How can a small protein hold on to a surface where charged and oily side chains lie close together? This site, on a bacterial YgiT-type zinc finger protein, mixes glutamates and aspartates with exposed backbone, nonpolar side chains and a few positive charges. Any polar group that a binder covers gives up water and needs a partner in exchange.

The target sequence is: MKHICPNCEKITNVQHIKTDEDITIKGKRINVPVEYYRCLECGGEFDDPKSNHDPLAIAYKEYRRSHATGPV

The starting binder, a helical miniprotein of 94 residues, is: MSFDEFFREIEESLKKASGKSSDRVRKLIRKISRFAESLRKSNKNVSSLSAEEAARMLVSFLKENGLMRVFRKALQNAGGPPEVAEEILRALAQ

The predicted pose of the binder on its target:
Amino acid sequence: MKHICPNCEKITNVQHIKTDEDITIKGKRINVPVEYYRCLECGGEFDDPKSNHDPLAIAYKEYRRSHATGPV
Amino acid sequence: MSFDEFFREIEESLKKASGKSSDRVRKLIRKISRFAESLRKSNKNVSSLSAEEAARMLVSFLKENGLMRVFRKALQNAGGPPEVAEEILRALAQ
């Protein structure tokens, strides 16, 4: 499939990747689903700009849910 | 922390990461620097904005350009200042 690679700054062939990753928030590992492209020309990884899926946001919200006591 | 301090700290943190990394991180730094400069040119009062507002603008820019993954990985490698990381996380949570 083809997408604009932000590193190559042109349309390239890309691999679509769906997997799970551990994202560390304030020392805690949080496993979240991730979806991204890998450019087959430079190996750079990037997001679909049209996607609502943001793994860092998901990880942070889960971190806050699991560890949050609101500071007073 | 101010708008200008926020972007200065981001760029410095990413430059540390670029010492072991590829062209991708250097291009990321350039894109962030150009974005910050374009904001300064388009808004006379940008220097009065907070780091929280700057972080929201940066996150929006990164998402629109597919750069969130490169940014996250580069910042994690750099071990950037806790204040900057916290502002980014806060921007993501709304």

Every structure and binding effect here is computed, a presumably sensible estimate rather than a measurement. Each design makes its changes to the parent, the best binder so far. Residues belong to the binder unless marked as the target's.

Q: What happens in helix 2 with glutamine in place of both Arg24 and Lys31, and arginine in place of Lys41?

A: Predicted affinity holds about steady, so the parent stays. Gln24 still lies against target Asn7 and Gly44, while its hydrogen bond moves from the backbone of target Cys42 to that of Glu45. Gln31 loses a salt bridge to target Glu9, but Lys27 picks one up, perhaps compensating. Position 41 is off the interface.

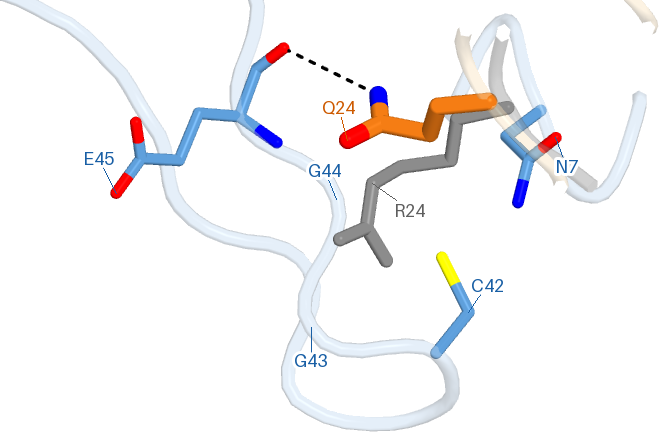
Glutamine (orange) in place of Arg24 (gray), with target residues including Asn7, Cys42 and Glu45 in blue. Throughout, dashed lines are the polar contacts of just the one model drawn; a bond that most other predictions lack is treated as absent in the text.

Q: What about tyrosine in place of Lys27, with phenylalanine in place of Arg69 and isoleucine in place of Arg72 in helix 4?

A: Predicted affinity falls, and the changes are dropped. Both arginines pair with target Glu21, and Arg69 also engages target Glu45 and Tyr36. The binder shifts, with Tyr27 reaching target Pro6 and Phe69 meeting target Ile23 and Val34. These nonpolar contacts apparently cannot repay the lost charge pairs.

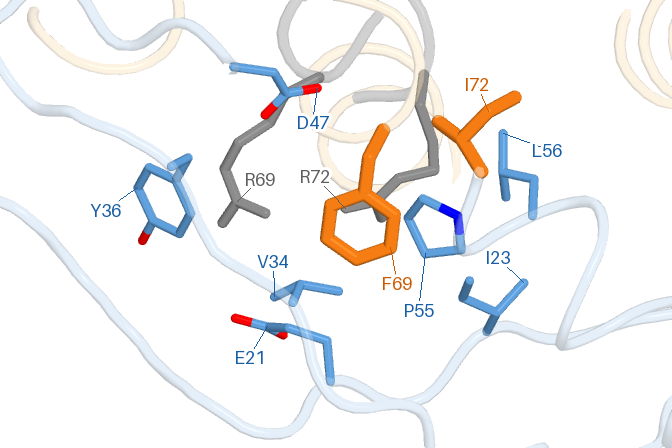
Phenylalanine in place of Arg69 and isoleucine in place of Arg72, with target Glu21, Ile23 and Leu56.

Q: How does the binder fare with glutamate in place of Arg24, isoleucine in place of Val70 and tyrosine in place of Arg72?

A: There is little difference in predicted affinity, and the parent stands. Tyr72 gives up the salt bridge to target Glu21 but still covers target Ile23 and Leu56. Glu24 hydrogen-bonds to the backbone of target Glu45, and position 70 remains peripheral.

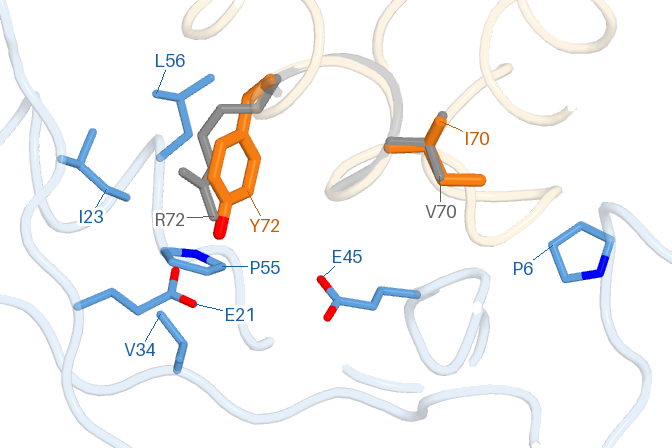
Tyrosine in place of Arg72 and isoleucine in place of Val70, with target Glu21, Ile23, Glu45 and Leu56.

Q: What follows from serine in place of Asp23 and valine in place of Arg90?

A: Predicted affinity stays level, and neither is kept. Ser23 loses a glancing contact with target Asn7, while either residue at 90 only grazes target Tyr60, so little seems at stake.

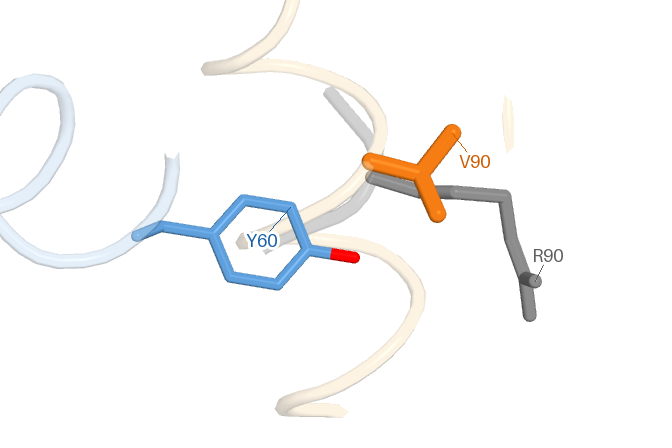
Valine in place of Arg90, with target Tyr60.

Q: What about methionine in place of Lys20 in helix 1 and leucine in place of Ala93 in helix 5?

A: Predicted affinity rises, and this design becomes the parent. Alanine reaches only target Tyr60, whereas leucine also lies along target Lys61 and Arg64, whose long hydrocarbon stems can suit a nonpolar neighbour. That is a plausible source of the gain, although Met20, away from the target, may contribute.

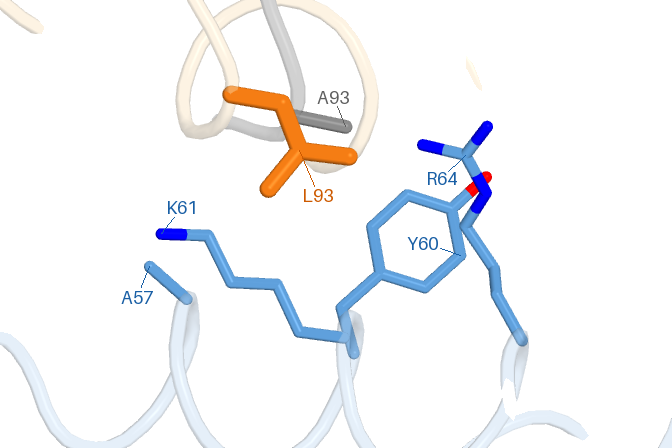
Leucine in place of Ala93, with target Tyr60, Lys61 and Arg64.

Q: What happens with asparagine in place of Lys63 in helix 3 and glycine in place of Arg69?

A: Predicted affinity falls sharply, and the parent stays. The binder cannot be placed reliably, so its new contacts are unknown. The changes remove the charges that pair with target Asp54, Glu21 and Glu45, and flexible glycine may also loosen helix 4.

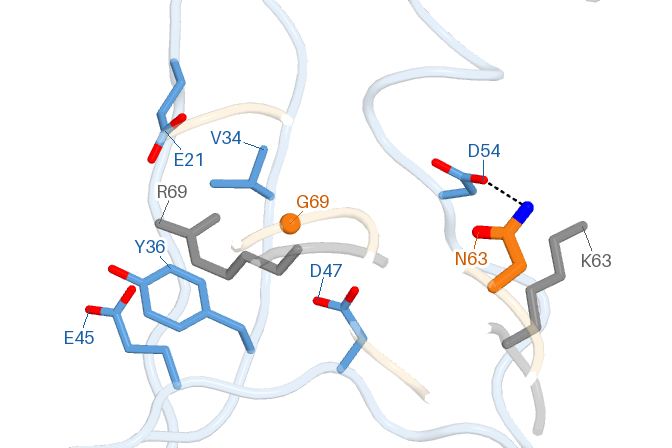
Glycine in place of Arg69 and asparagine in place of Lys63, with target Glu21, Tyr36, Glu45 and Asp54.

Q: What comes of glutamate in place of Arg24, arginine in place of Lys63 and valine in place of Leu92?

A: Predicted affinity rises, and all three carry forward into a new parent. Glu24 hydrogen-bonds to the target backbone at Glu45 instead of Cys42. Arg63 keeps the salt bridge to target Asp54, and Val92 still rests against target Leu56 and Ala57. Such similar contacts do not clearly explain the gain.

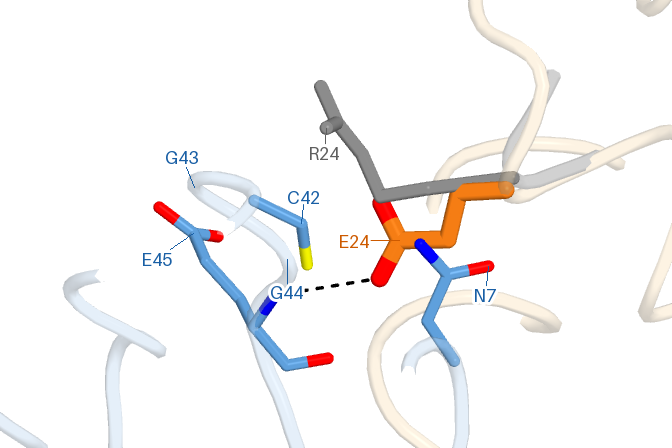
Glutamate in place of Arg24, with target Asn7, Cys42, Gly44 and Glu45.

Q: How does the binder respond to lysine in place of both Met20 and Arg63?

A: Its predicted affinity falls, so the parent is retained. Lys63 still pairs with target Asp54, and position 20 has no lasting contact either way. Elsewhere, Lys73 loses its salt bridge to target Glu21 and Lys27 its close fit against target Asn7, so the effect may be indirect.

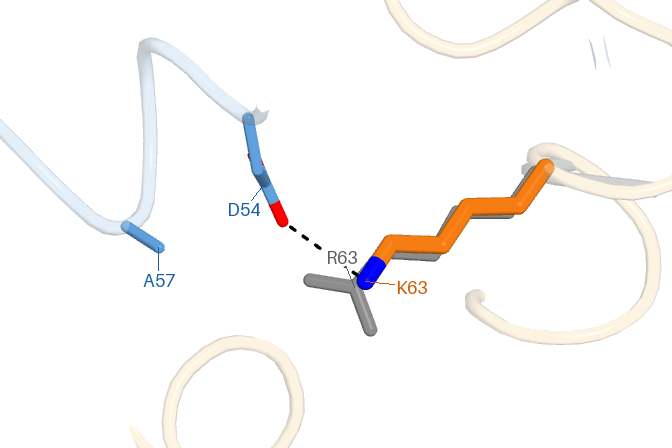
Lysine in place of Arg63, with target Asp54 and Ala57.

Q: What about glutamine in place of Glu24 and leucine in place of Glu87?

A: Predicted affinity hardly moves, leaving the parent in place. Gln24 makes the same contacts with target Asn7, Gly44 and Glu45, suggesting that a negative charge is unnecessary here. Position 87 stays clear of the target.

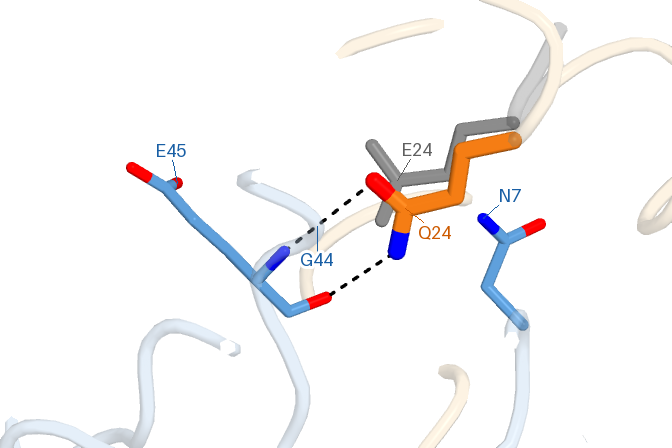
Glutamine in place of Glu24, with target Asn7, Gly44 and Glu45.

Q: What follows from arginine in place of Glu12, lysine in place of Asp23 and glutamine in place of Glu24?

A: Predicted affinity is much the same, and none is kept. Neither Arg12 nor Lys23 engages the target. Gln24 now touches only target Asn7, which hints that its hydrogen bond to the target backbone is dispensable.

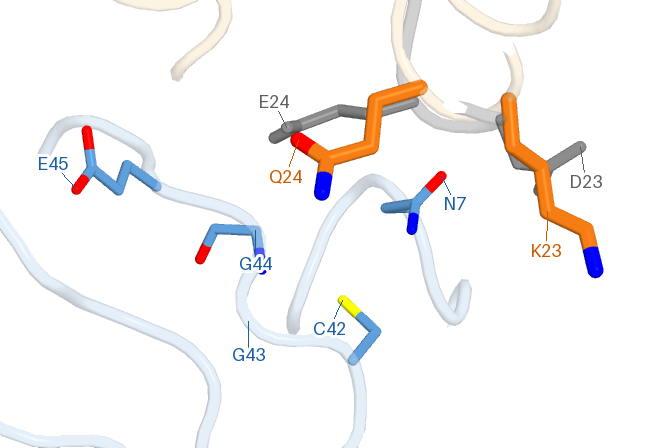
Glutamine in place of Glu24 and lysine in place of Asp23, with target Asn7, Gly44 and Glu45.

Q: What happens with valine in place of Ile32, lysine in place of Arg63 and glutamate in place of Ala85?

A: The design roughly matches the parent in predicted affinity and does not replace it. Val32 is outside the interface, and Lys63 preserves the pairing with target Asp54. Glu85 gains contact with target Lys26, including a hydrogen bond to its backbone, which either adds little or is offset by the other changes.

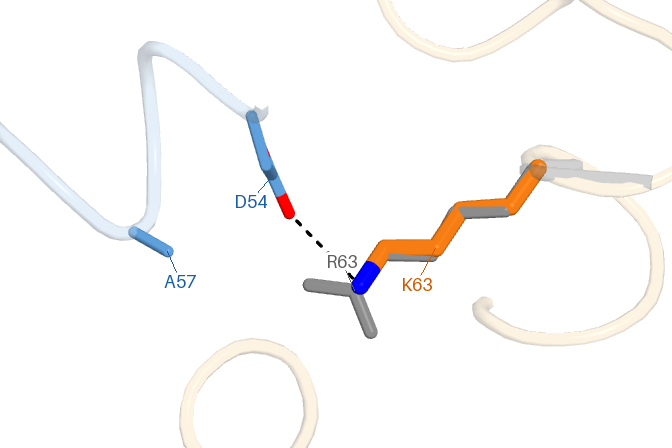
Lysine in place of Arg63, with target Asp54 and Ala57.

Q: What comes of glutamate in place of Arg72 and valine in place of Leu93?

A: Predicted affinity falls, and both are discarded. Glu72 cannot pair with target Glu21 and brings a negative charge near target Asp54, where repulsion is likely. The shorter Val93 touches target Ala57 but no longer reaches target Arg64. Either change could be responsible.

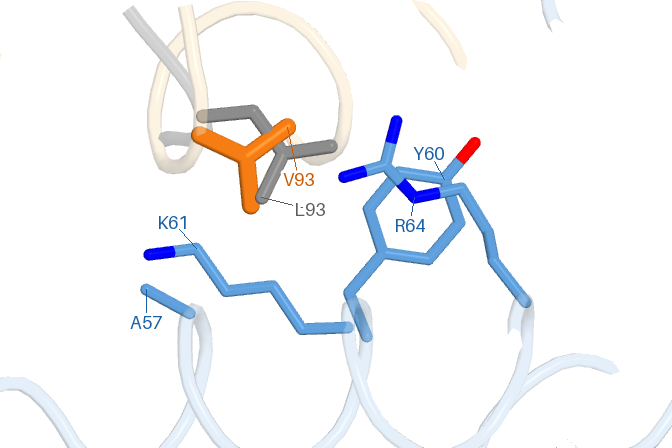
Valine in place of Leu93, with target Ala57, Tyr60, Lys61 and Arg64.

Q: And tyrosine in place of Arg72, with lysine in place of Leu93?

A: Predicted affinity falls steeply, so the parent stands. Tyr72 retains contact with target Ile23 and Leu56 but loses the salt bridge. Lys93 still meets target Tyr60 but puts a positive charge beside target Arg64. Because an earlier design tolerates Tyr72, suspicion rests mainly on the lysine, though it is not tested alone.

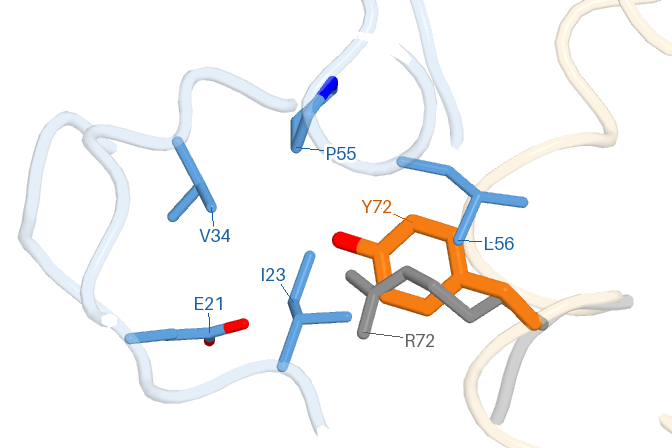
Tyrosine in place of Arg72, with target Glu21, Ile23 and Leu56.

Q: How does the binder fare with leucine in place of Glu11 and glutamine in place of Glu24?

A: Predicted affinity is essentially unchanged, and the parent remains. Position 11, in helix 1, lies off the interface, and Gln24 reproduces glutamate's contacts.

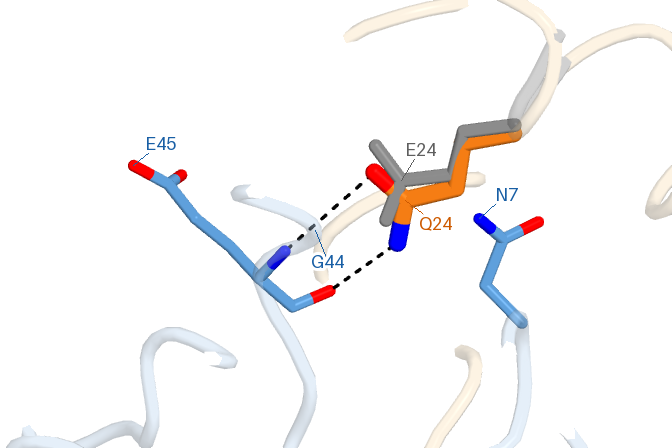
Glutamine in place of Glu24, with target Asn7, Gly44 and Glu45.

Q: What about glutamine in place of both Arg63 and Glu86, and proline in place of Ile88?

A: Predicted affinity falls a long way, and the design is set aside. The neutral glutamines forfeit salt bridges to target Asp54 and Lys26. Proline lacks the backbone hydrogen that a helix needs and may distort helix 5, consistent with Leu89 losing its hold on target Ile25 and Leu56.

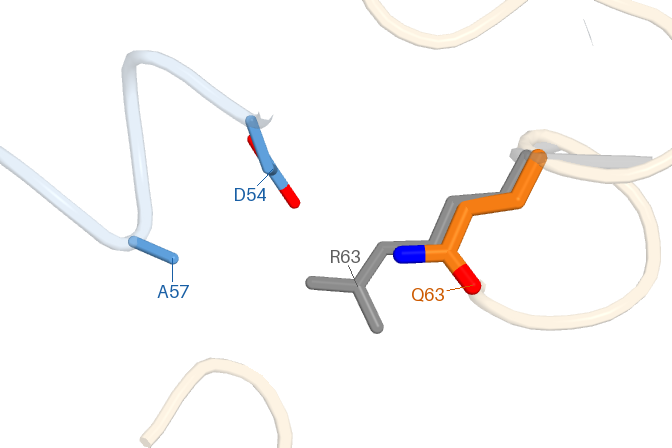
Glutamine in place of Arg63, with target Asp54 and Ala57.

Q: What happens with tyrosine in place of Asn65 and phenylalanine in place of Arg72?

A: Predicted affinity falls, and the parent stays. Either residue at 65 only brushes target Pro6 and Pro49. Phe72 covers target Ile23 and Leu56 but cannot pair with target Glu21. That loss may matter, yet the earlier tolerance of tyrosine makes it an incomplete explanation.

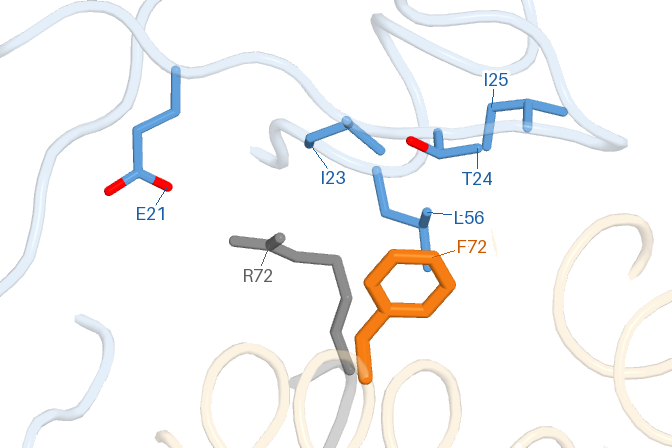
Phenylalanine in place of Arg72, with target Glu21, Ile23 and Leu56.

The best design overall has methionine in place of Lys20, glutamate in place of Arg24, arginine in place of Lys63, valine in place of Leu92 and leucine in place of Ala93. Its predicted affinity is far above the starting binder's, and its interface is modelled with confidence.

Its sequence is: MSFDEFFREIEESLKKASGMSSDEVRKLIRKISRFAESLRKSNKNVSSLSAEEAARMLVSFLRENGLMRVFRKALQNAGGPPEVAEEILRAVLQ

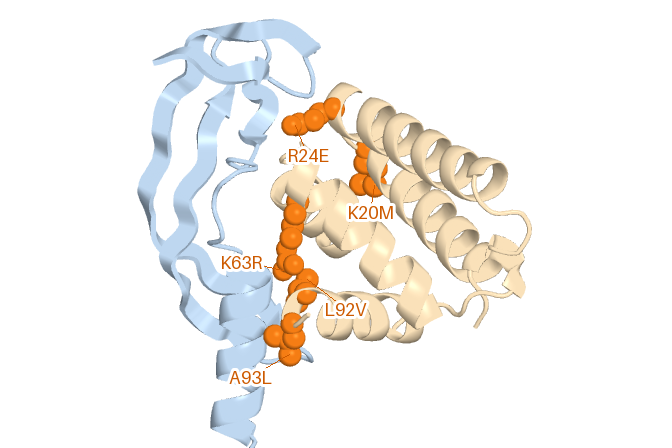
The final complex, with the target pale blue, the binder pale orange and side chains that differ from the start as orange spheres.

The predictions favor positive side chains facing the target's acids: Arg69 toward Glu21 and Glu45, Arg72 and Lys73 toward Glu21, and arginine, or possibly lysine, at 63 toward Asp54. Arginine seems suited to position 72 because it combines charge with contact against target Ile23 and Leu56. The binder's backbone at 66, 68 and 69 hydrogen-bonds to target Asp47, and Glu86 pairs with target Lys26. Position 24 is more permissive, accepting glutamate or glutamine alike.

They also favor a nonpolar face on helix 5, with Leu89 and Val92 covering target Ile25, Leu56 and Ala57, and Leu93 reaching across target Tyr60, Lys61 and Arg64. Met20 is worth keeping, although no contact explains it. With the caution that these changes all come in groups, the predictions argue against removing Arg69, neutralizing 63 and 86, placing an acid at 72 or a positive charge at 93, and putting proline within helix 5.